Stepwise changes to a nanobody against an SCP domain-containing protein

The target was an SCP domain-containing protein from Cylicocyclus nassatus.

Target sequence: MKKVSVLSISATATCKLNAAVIEAVTNSHNELRANVAKRNLSTAIFGDIPGSKTLFKLKYDCANEGFAQATIGNKCKHSSIYMDKIGRAENFITYRLAKKPNASKQKELFAFAVEDWTDTVEEPLSSDVVYTDTSMKPFANMIYNKTLNFGCSFLFCNETSKVALACVYDKR

Starting nanobody, numbered sequentially along the chain: QVQLVESGGGLVQAGGSLRLSCAASGSIFRKAEIGWYRQAPGKQRELVAAINRFGTIYYADSVKGRFTLSRDNAKNTVYLQMNSLKPEDTAVYYCNVEYLLQYWGQGTQVTVSS

The two are predicted to dock like this:
């Protein structure tokens, strides 16, 4: 039974992502959350959403980085369905990339990932689109008011020339 | 809304050339991975070539050196130049635009006679 191995990921795990990349992705999330809180304060004139004043800055943690690595799997495929059961949410994306990203490229990739996950609220309609992915879920995961901690990981898969990125968020 | 406009298929003799075009709406063009898949009768749809927002281009091994993918940002259009065509390239070619979701063209028939 595999759920025991997932649950054994320790909160004391060390981070493997480069510290400068951690800082950049943390800042990207917290800039987004600050912008959302500012907009929610503007709508408070008409009726406030209770969570707008409690949208805390996220803290990076290495345990959630470990879960992000697990959700990527071993071949740049989104393979985890267990995050809801352990009280967490996940965002996942892949890009084609010709070579393994250095730290500067990793910062750029995570910045694009945050942007692309944010764009889930502006999904266009098309005759051939399967609408199972039209939810705002990736955006909602980044701005959930009860989330306090998150972590991210990436994997470069040389055989397919892809990089996979994931971030995992605690849910209270 | 995403709108896809494909063109360029047809009948050609082996060794000949065709150029496929796919125009996508400007709002997602610069962010999307855009490319071409093909499907021959009785086979699975396979990726032929794709270009992403970073300029990274993928080609299937079967078309490397013969097909060239390019993009024209002013026209929001991606082109597949297909040279040295073989009967094995006969298929319906589908434009694919991937940004958060996948969007597919109607398909265009490419037929290569020997």
């Amino acid at each position: 039974m595999k759920k025991v191995s997932v649950l054994s990921i320790s909160a004391t795990a060390t981070c493997k992502l480069n510290a400068a990349v951690i800082e950049a992705v943390t800042n990207s999330h917290n800039e987004l959350r600050a912008n959302v809180a500012k907009r929610n304060l503007s709508t408070a004139i008409f009726g406030d959403i209770p969570g707008s004043k409690t949208l805390f800055k996220l803290k990076y943690d290495c345990a959630n980085e470990g879960f992000a690595q697990a959700t990527i799997g071993n071949k740049c495929k989104h393979s985890s369905i267990y995050m809801d059961k352990i009280g967490r949410a996940e965002n996942f994306i892949t890009y084609r990339l010709a070579k393994k990203p250095n730290a500067s490229k990793q910062k750029e990739l995570f910045a694009f990932a945050v942007e692309d996950w944010t764009d889930t609220v502006e999904e266009p309609l098309s005759s051939d689109v399967v609408y199972t992915d039209t939810s705002m879920k990736p955006f909602a995961n980044m701005i959930y008011n009860k989330t306090l901690n998150f972590g991210c990981s990436f994997l470069f898969c040389n055989e397919t020339s892809k990089v996979a990125l994931a971030c995992v968020y605690d849910k209270r | 809304q995403v709108q896809l406009v494909e063109s360029g298929g047809g009948l050609v003799q082996a060794g000949g050339s065709l150029r496929l075009s796919c125009a996508a709406s400007g709002s997602i063009f610069r962010k999307a991975e855009i490319g071409w898949y093909r499907q021959a009768p009785g086979k699975q749809r396979e990726l032929v070539a794709a270009i992403n927002r970073f300029g990274t281009i993928y080609y299937a091994d079967s078309v490397k050196g013969r097909f060239t993918l390019s993009r024209d940002n002013a026209k929001n259009t991606v082109y597949l130049q297909m040279n040295s065509l073989k009967p094995e390239d006969t298929a319906v070619y589908y434009c694919n635009v991937e940004y958060l979701l996948q969007y597919w063209g109607q398909g265009t028939q490419v037929t290569v006679s020997s």

All structures and binding effects here are computed estimates, and it would take experiments to confirm them.

Step 1 was Ala32→Gly/Tyr99→Ser/Leu100→Val, and the binder's predicted hold on the target became tighter. In CDR3, Tyr99 had hydrogen-bonded to and rested against the target's Asp116 and Asp119, whereas Ser99 only grazed target Ile93. The pose shifted, and where Leu100 had lain against target Asp119 and Thr120, Val100 met Asp116, Trp117 and Thr120. Position 32, in CDR1, had no steady contact before or after. Smaller side chains may have let CDR3 settle more comfortably against the helix, though no single change could be credited. This variant became the incumbent, the design on which further changes were made.

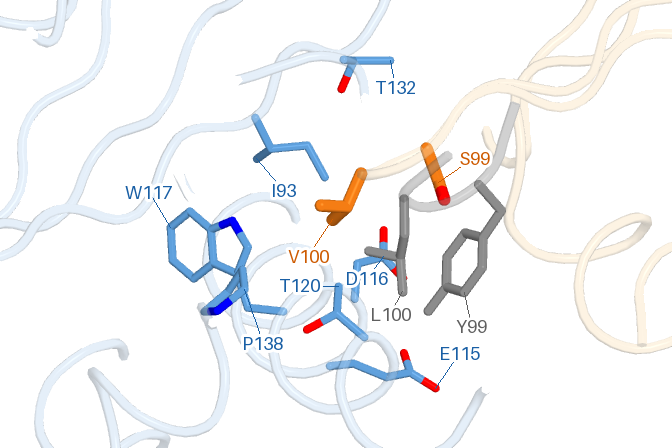
Leu100→Val and Tyr99→Ser, with old side chains in gray, new ones in orange, and target residues including Ile93, Asp116, Trp117 and Thr120 in blue. These views use one predicted model apiece and draw its polar contacts as dashes; the text follows the consensus of the predictions, so the two can differ.

Step 2, Glu33→Asp/Tyr103→Lys, amounted to a large predicted setback. Glu33 in CDR1 had lain against target Arg96 and formed a salt bridge with it, while Tyr103 in CDR3 had no lasting contact. The variant could not be placed reliably on the target, so its new contacts were unknown. Aspartate keeps the charge but is one methylene shorter, and it may have fallen short of Arg96. An indirect effect of Lys103 was also possible.

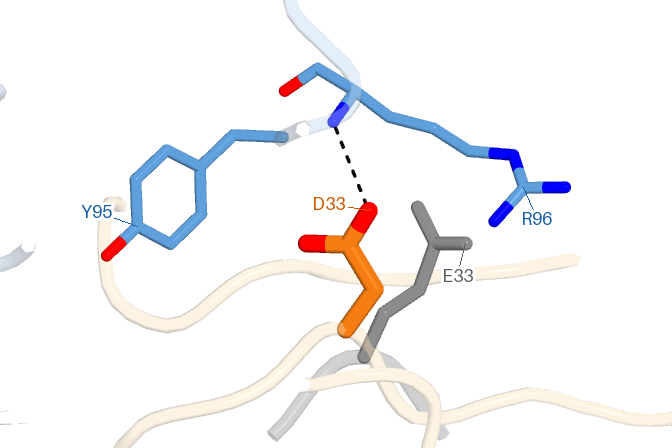
Glu33→Asp beside target Tyr95 and Arg96.

In step 3, under Lys31→Arg/Asn52→Glu/Arg53→Asp, interaction with the target was predicted to be strongly disfavoured. Lys31 in CDR1 had formed salt bridges with target Glu115 and Asp119. In CDR2, Asn52 had hydrogen-bonded to the backbone of target Arg96, and Arg53 had leaned on target Phe112 while pairing with Glu115 and Asp116. No dependable pose emerged. Arg31 preserved a positive charge, but the other changes brought carboxylates toward an acidic helix, making repulsion a plausible cause.

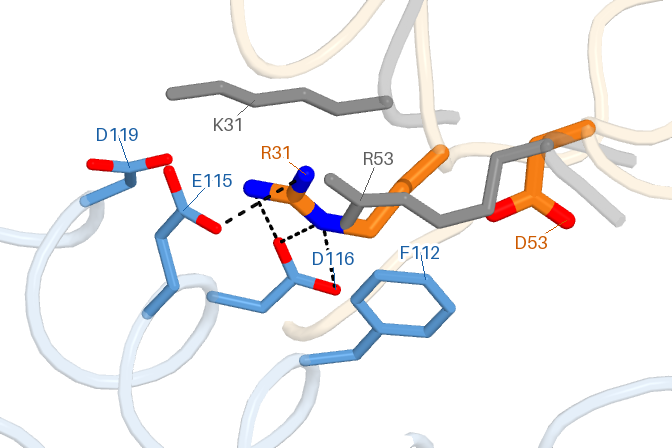
Lys31→Arg and Arg53→Asp with target Phe112, Glu115, Asp116 and Asp119.

With Phe54→Tyr/Glu98→Asp/Val100→Phe in step 4, the computed affinity fell sharply. The incumbent's Phe54, in CDR2, sat against a hydrophobic patch of target Tyr95, Leu109 and Phe112. Its Val100 touched target Asp116, Trp117 and Thr120, and its Glu98, also in CDR3, had no steady partner. The variant's placement was uncertain. An added hydroxyl at 54 or a bulky ring at 100 could have disturbed the fit, but neither could be separated from the shorter acid at 98.

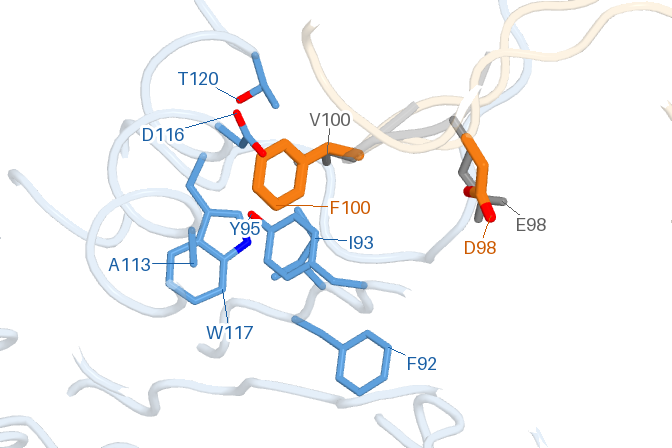
Val100→Phe and Glu98→Asp, laid onto the earlier design's pose, with target Ile93, Tyr95, Asp116, Trp117 and Thr120.

When Phe54→Gln/Ser99→Leu was applied in step 5, predicted binding went far down. Glutamine put a polar amide where a ring had met target Tyr95, Leu109 and Phe112, and leucine added bulk where serine had just brushed target Ile93. With no trustworthy model of the complex, a poor match to the hydrophobic patch and crowding at CDR3 both remained guesses.

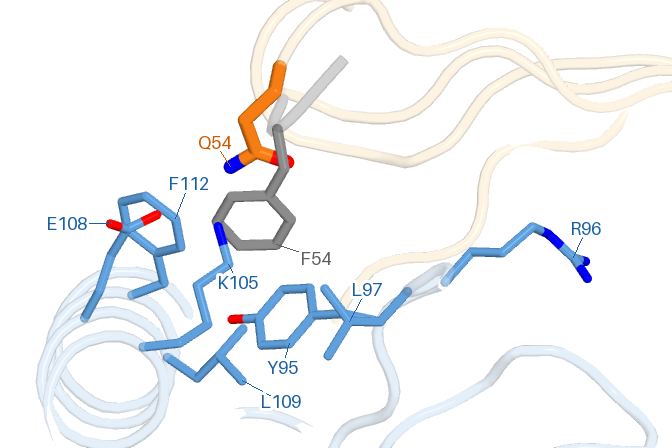
Phe54→Gln among target Tyr95, Lys105, Leu109 and Phe112.

Under Arg53→Tyr/Tyr58→Asp/Leu101→Met, in step 6, modelled binding was much worse. Tyrosine could not reproduce the salt bridges from Arg53 to target Glu115 and Asp116. Tyr58 in CDR2 had rested on target Arg96, and although aspartate might look like a natural partner for arginine, it lacks the ring's broad surface. Leu101 in CDR3 had made no regular contact. The variant found no convincing pose, perhaps because CDR2 lost its grip on both the helix and the strand.

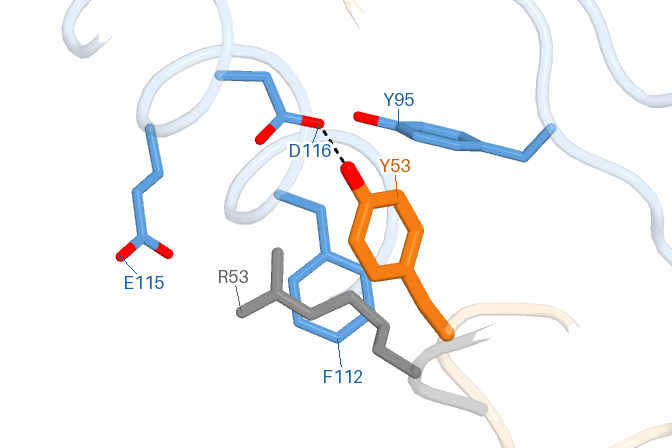
Arg53→Tyr near target Tyr95, Phe112, Glu115 and Asp116.

Step 7 was Ile34→Met/Phe54→Gly, and the binder's predicted hold became much tighter. Gly54 gave up the ring's contacts with target Tyr95 and Leu109 and only skimmed Phe112. Position 34, in CDR1, had no steady contact as either residue. The binder shifted, so that its framework Tyr37 now hydrogen-bonded to target Arg96, its framework Leu47 lay against that same arginine, and its Arg53 reached target Tyr95. Binder Thr56 lost its contact with Arg96.

Removing the ring, or gaining glycine's backbone freedom, may have allowed a better overall seating, although Met34 could have contributed from within the fold. A side chain with good-looking contacts of its own can evidently be dispensable. Both changes were carried forward in the new incumbent.

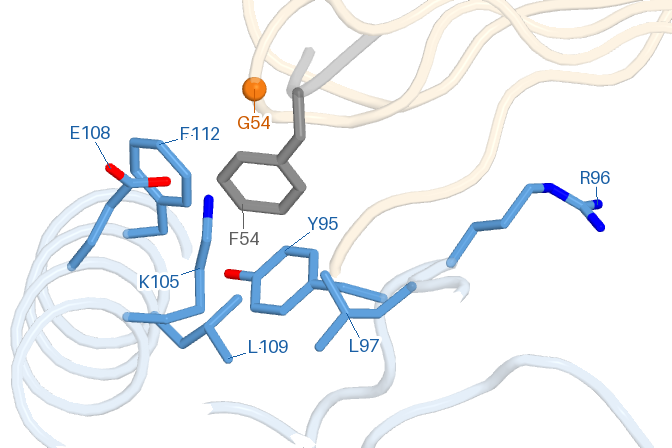
Phe54→Gly with target Tyr95, Arg96, Leu109 and Phe112.

Step 8, Glu33→Ser/Arg53→Lys, came out as a major computed setback. Serine removed the charge that had paired Glu33 with target Arg96. Lysine stayed positive but lacked the flat guanidinium group of Arg53, a residue that had bridged target Glu115 and Asp116 while lying against Tyr95 and Phe112. The modelling did not settle on a pose, and either loss could have been responsible.

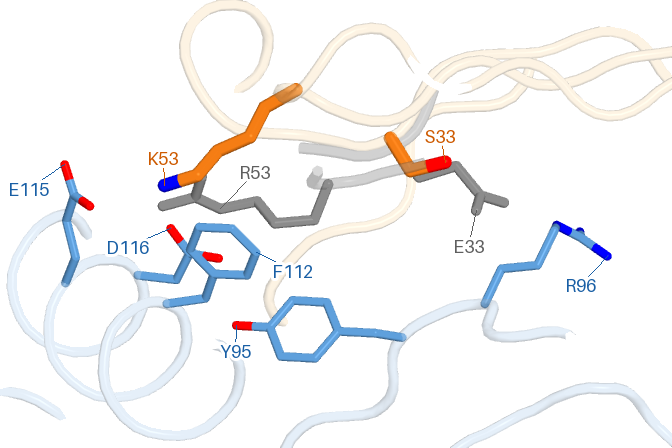
Arg53→Lys and Glu33→Ser, overlaid on the earlier design's pose, with target Tyr95, Arg96, Phe112, Glu115 and Asp116.

In step 9, the Glu33→Gln/Ser99→Tyr variant left interaction heavily disfavoured in the prediction. Glutamine is about the size of glutamate but cannot form a salt bridge with target Arg96. Tyrosine restored the starting residue at 99, where serine now lightly touched target Ile93 and Asp116. No reliable complex was obtained. Charge at 33 may have mattered, or the ring may no longer have fitted the shifted pose.

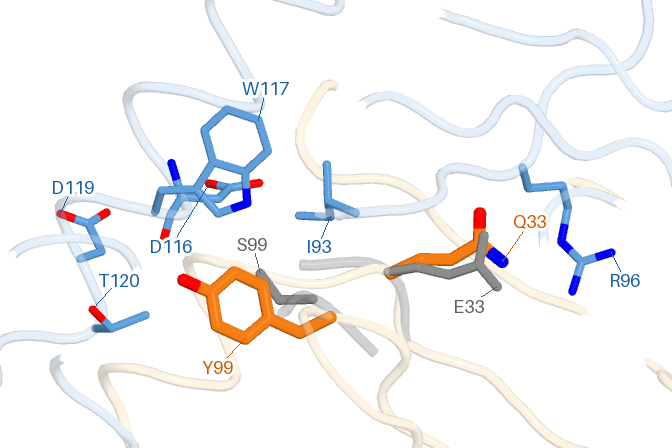
Ser99→Tyr and Glu33→Gln, placed on the earlier design's pose, with target Ile93, Arg96, Asp116 and Asp119.

With Ile28→Val/Arg53→Gln/Gly54→Glu in step 10, the expected affinity dropped steeply. Ile28 in CDR1 had no stable contact to lose. In CDR2, the changes removed the positive partner of target Glu115 and Asp116 and put a negative charge next door. The binding geometry was left unresolved, but an electrostatic mismatch with the helix seemed a reasonable reading.

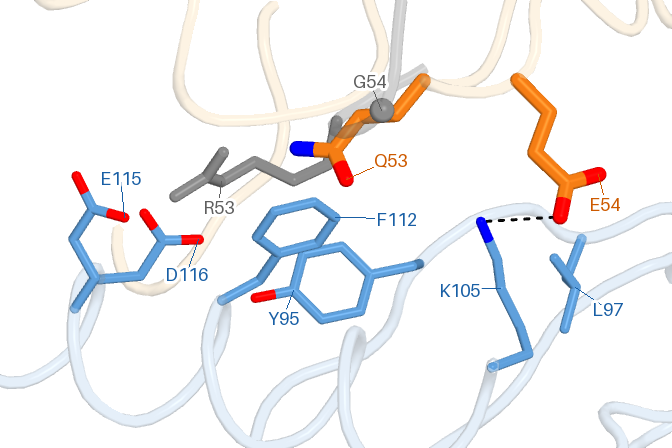
Arg53→Gln and Gly54→Glu near target Tyr95, Lys105, Phe112, Glu115 and Asp116.

When step 11 applied Arg53→Ile/Ser99→His, computed binding went down a long way. Isoleucine offered hydrocarbon surface for target Tyr95 and Phe112 but no charge for the acids that arginine had engaged. Histidine put a ring at serine's light contact with target Ile93 and Asp116. Lost salt bridges and crowding were both plausible, with no credible pose to distinguish them.

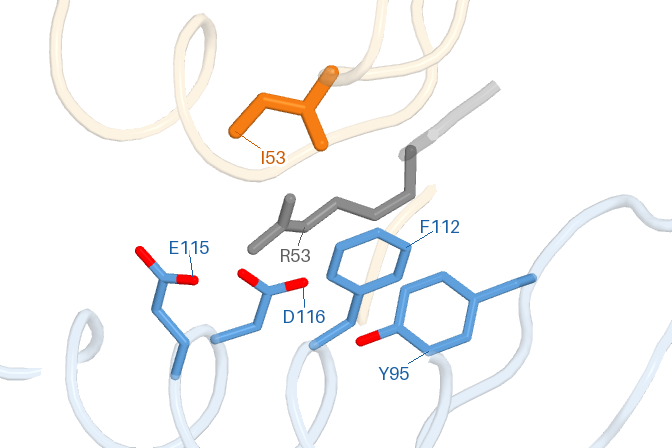
Arg53→Ile, superimposed on the earlier design's pose, with target Tyr95, Phe112, Glu115 and Asp116.

Under Arg53→Tyr/Gly54→Val, in step 12, predicted binding was far worse. An aromatic residue at 53 might have suited target Tyr95 and Phe112, but it gave up the ionic links to Glu115 and Asp116. Valine added a branched side chain where glycine had skimmed target Phe112, possibly restricting the CDR2 turn. The variant's own contacts could not be established.

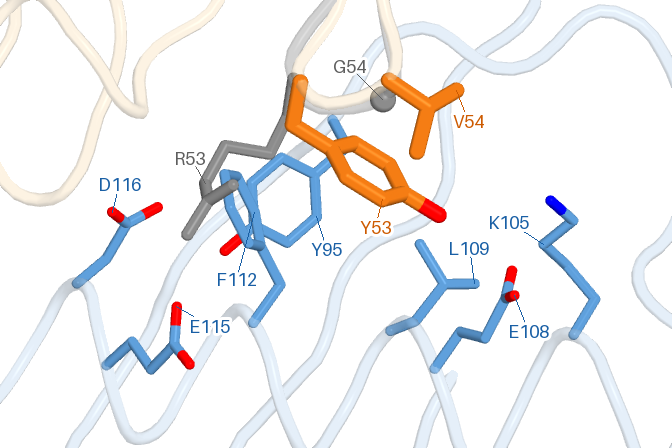
Arg53→Tyr and Gly54→Val with target Tyr95, Leu109, Phe112, Glu115 and Asp116.

Step 13 was Arg53→Val/Val100→Trp, and the modelled hold on the target became much looser. Valine at 53 had neither the reach nor the charge to pair with target Glu115 and Asp116. At 100, a large indole replaced the compact group that had fitted against target Asp116, Trp117 and Thr120. No clear binding mode appeared, possibly because both loops now matched the helix poorly.

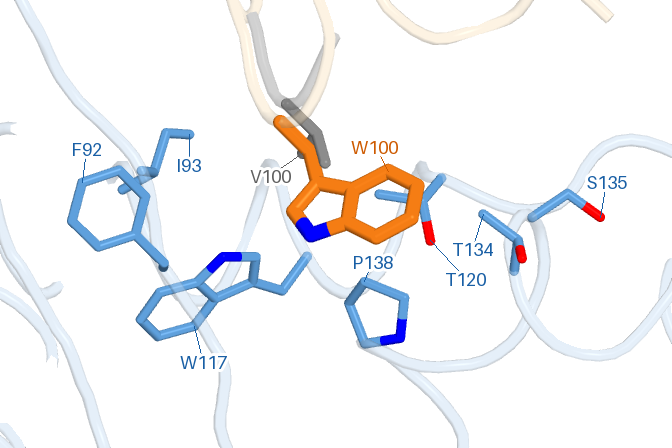
Val100→Trp among target Phe92, Ile93, Trp117, Thr120 and Pro138.

Step 14, Ile28→Pro/Tyr58→Ile/Ser99→Pro, was a severe setback by prediction. In the incumbent, Tyr58 lay against target Arg96 and Ala98 and hydrogen-bonded to the Ala98 backbone, a bond that an isoleucine side chain cannot make. Binder positions 28 and 99 had little or no direct contact, but prolines there could have reshaped CDR1 and CDR3. The pose was too uncertain to check either idea.

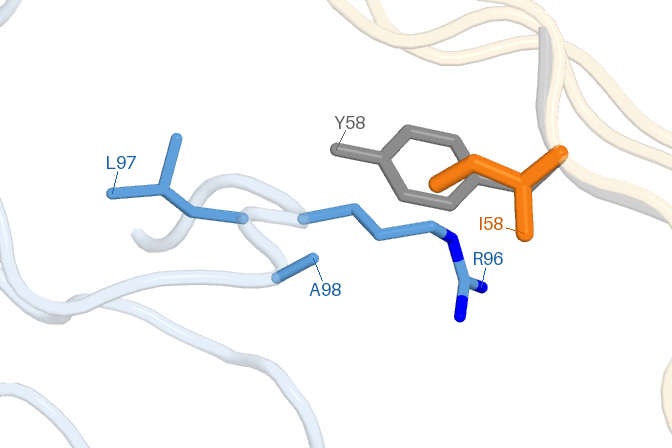
Tyr58→Ile, laid onto the earlier design's pose, beside target Arg96, Leu97 and Ala98.

In step 15, under Tyr58→Arg/Ser99→Ile, interaction was computed to be greatly disfavoured. Arginine at 58 replaced the ring beside target Arg96 with a like charge, which may have repelled it. Isoleucine at 99 would also have needed more room than serine near target Ile93 and Asp116. These were inferences from the old contacts, since the variant could not be positioned with confidence.

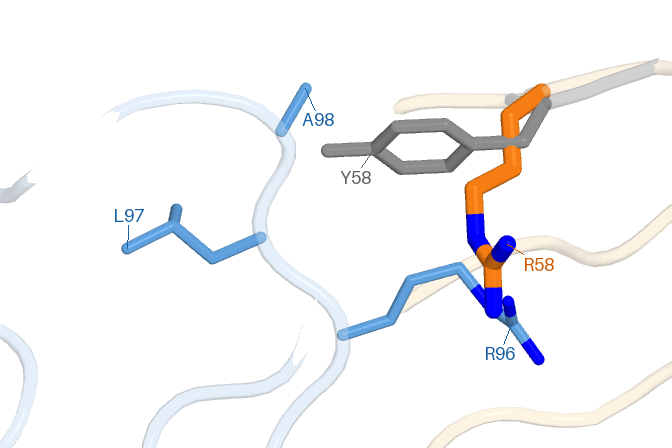
Tyr58→Arg, overlaid on the earlier design's pose, beside target Arg96, Leu97 and Ala98.

With Arg53→Tyr/Gly54→Ile in step 16, predicted affinity fell by a wide margin. This differed from step 12 only in having isoleucine instead of valine at 54, and it likewise gave no usable pose. Extra hydrophobic surface near target Phe112 apparently could not make up for losing the arginine's salt bridges, the glycine's small size and flexibility, or both.

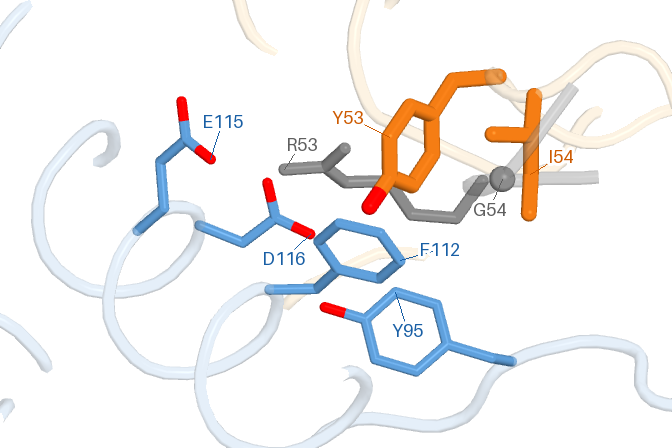
Arg53→Tyr and Gly54→Ile near target Tyr95, Phe112, Glu115 and Asp116.

When Ser99→Arg/Val100→Phe was applied in step 17, modelled binding went down markedly. In a shifted pose, Arg99 replaced serine's faint contacts with packing and salt bridges to target Asp116 and Asp119. Phe100 kept valine's partners, target Asp116, Trp117 and Thr120, and added Ile93. These attractive-looking contacts did not explain the result. The larger residues may have moved the binder out of a better seating.

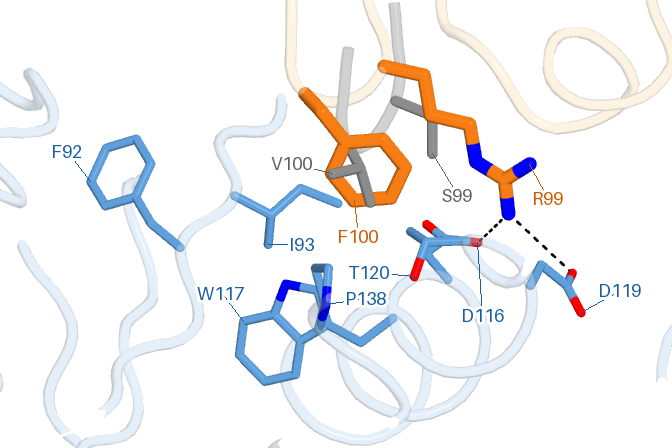
Val100→Phe and Ser99→Arg with target Ile93, Asp116, Trp117, Asp119 and Thr120.

Under Arg53→Ile/Gly54→Leu/Ser99→Asp, in step 18, binding was predicted to be much worse. The changes removed the salt bridges to target Glu115 and Asp116, added bulk near Phe112, and put an acid where serine had brushed Asp116. No well-defined complex resulted. Poorer charge matching was a plausible contributor, though it could not be separated from the loss of glycine.

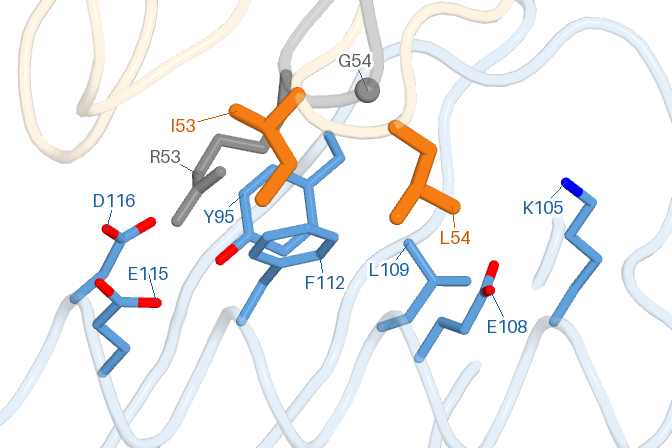
Arg53→Ile and Gly54→Leu among target Tyr95, Leu109, Phe112, Glu115 and Asp116.

The best design overall was the incumbent from step 7, carrying Ala32→Gly/Ile34→Met/Phe54→Gly/Tyr99→Ser/Leu100→Val. It was predicted to bind far better than the starting nanobody, with moderate confidence in the modelled interface.

Final sequence: QVQLVESGGGLVQAGGSLRLSCAASGSIFRKGEMGWYRQAPGKQRELVAAINRGGTIYYADSVKGRFTLSRDNAKNTVYLQMNSLKPEDTAVYYCNVESVLQYWGQGTQVTVSS

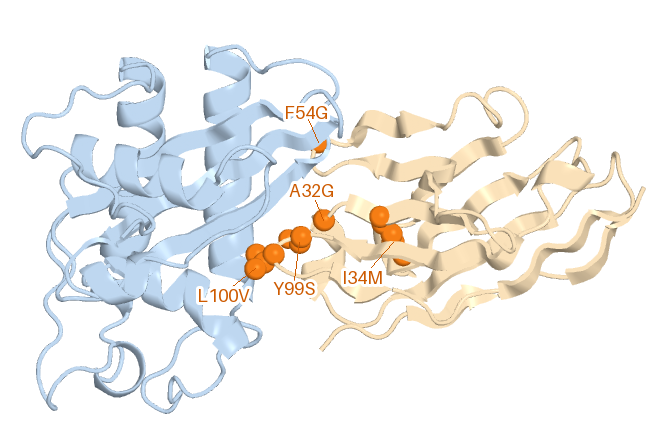
The whole final complex, with the target in pale blue, the binder in pale orange, and side chains that differ from the start as orange spheres.

The predictions favoured a binder that surrounded target Arg96 and offered positive charge to the acidic helix. Around Arg96, the binder supplied Glu33 for a salt bridge, Tyr37 and Asn52 for hydrogen bonds, and Leu47 and Tyr58 for packing, with Tyr58 also bonding to the backbone of target Ala98. At the helix, binder Lys31 paired with Glu115, while Arg53 bridged Glu115 and Asp116 and lay against the target's aromatic Tyr95 and Phe112. In CDR3, Glu98 paired with target Lys162, and a compact, hydrophobic Val100 met target Asp116, Trp117 and Thr120. Beside these contacts, the favoured design had small residues, Gly54 and Ser99.

The predictions argued against replacing the binder's Glu33, Arg53 or Tyr58, putting acids at 52 to 54, enlarging Ser99, or placing an aromatic ring at 100. Every such change came with at least one other, so these were patterns across combinations rather than isolated effects. On that evidence, the predictions favoured keeping the matched charges and leaving room around them over adding bulk for extra contacts.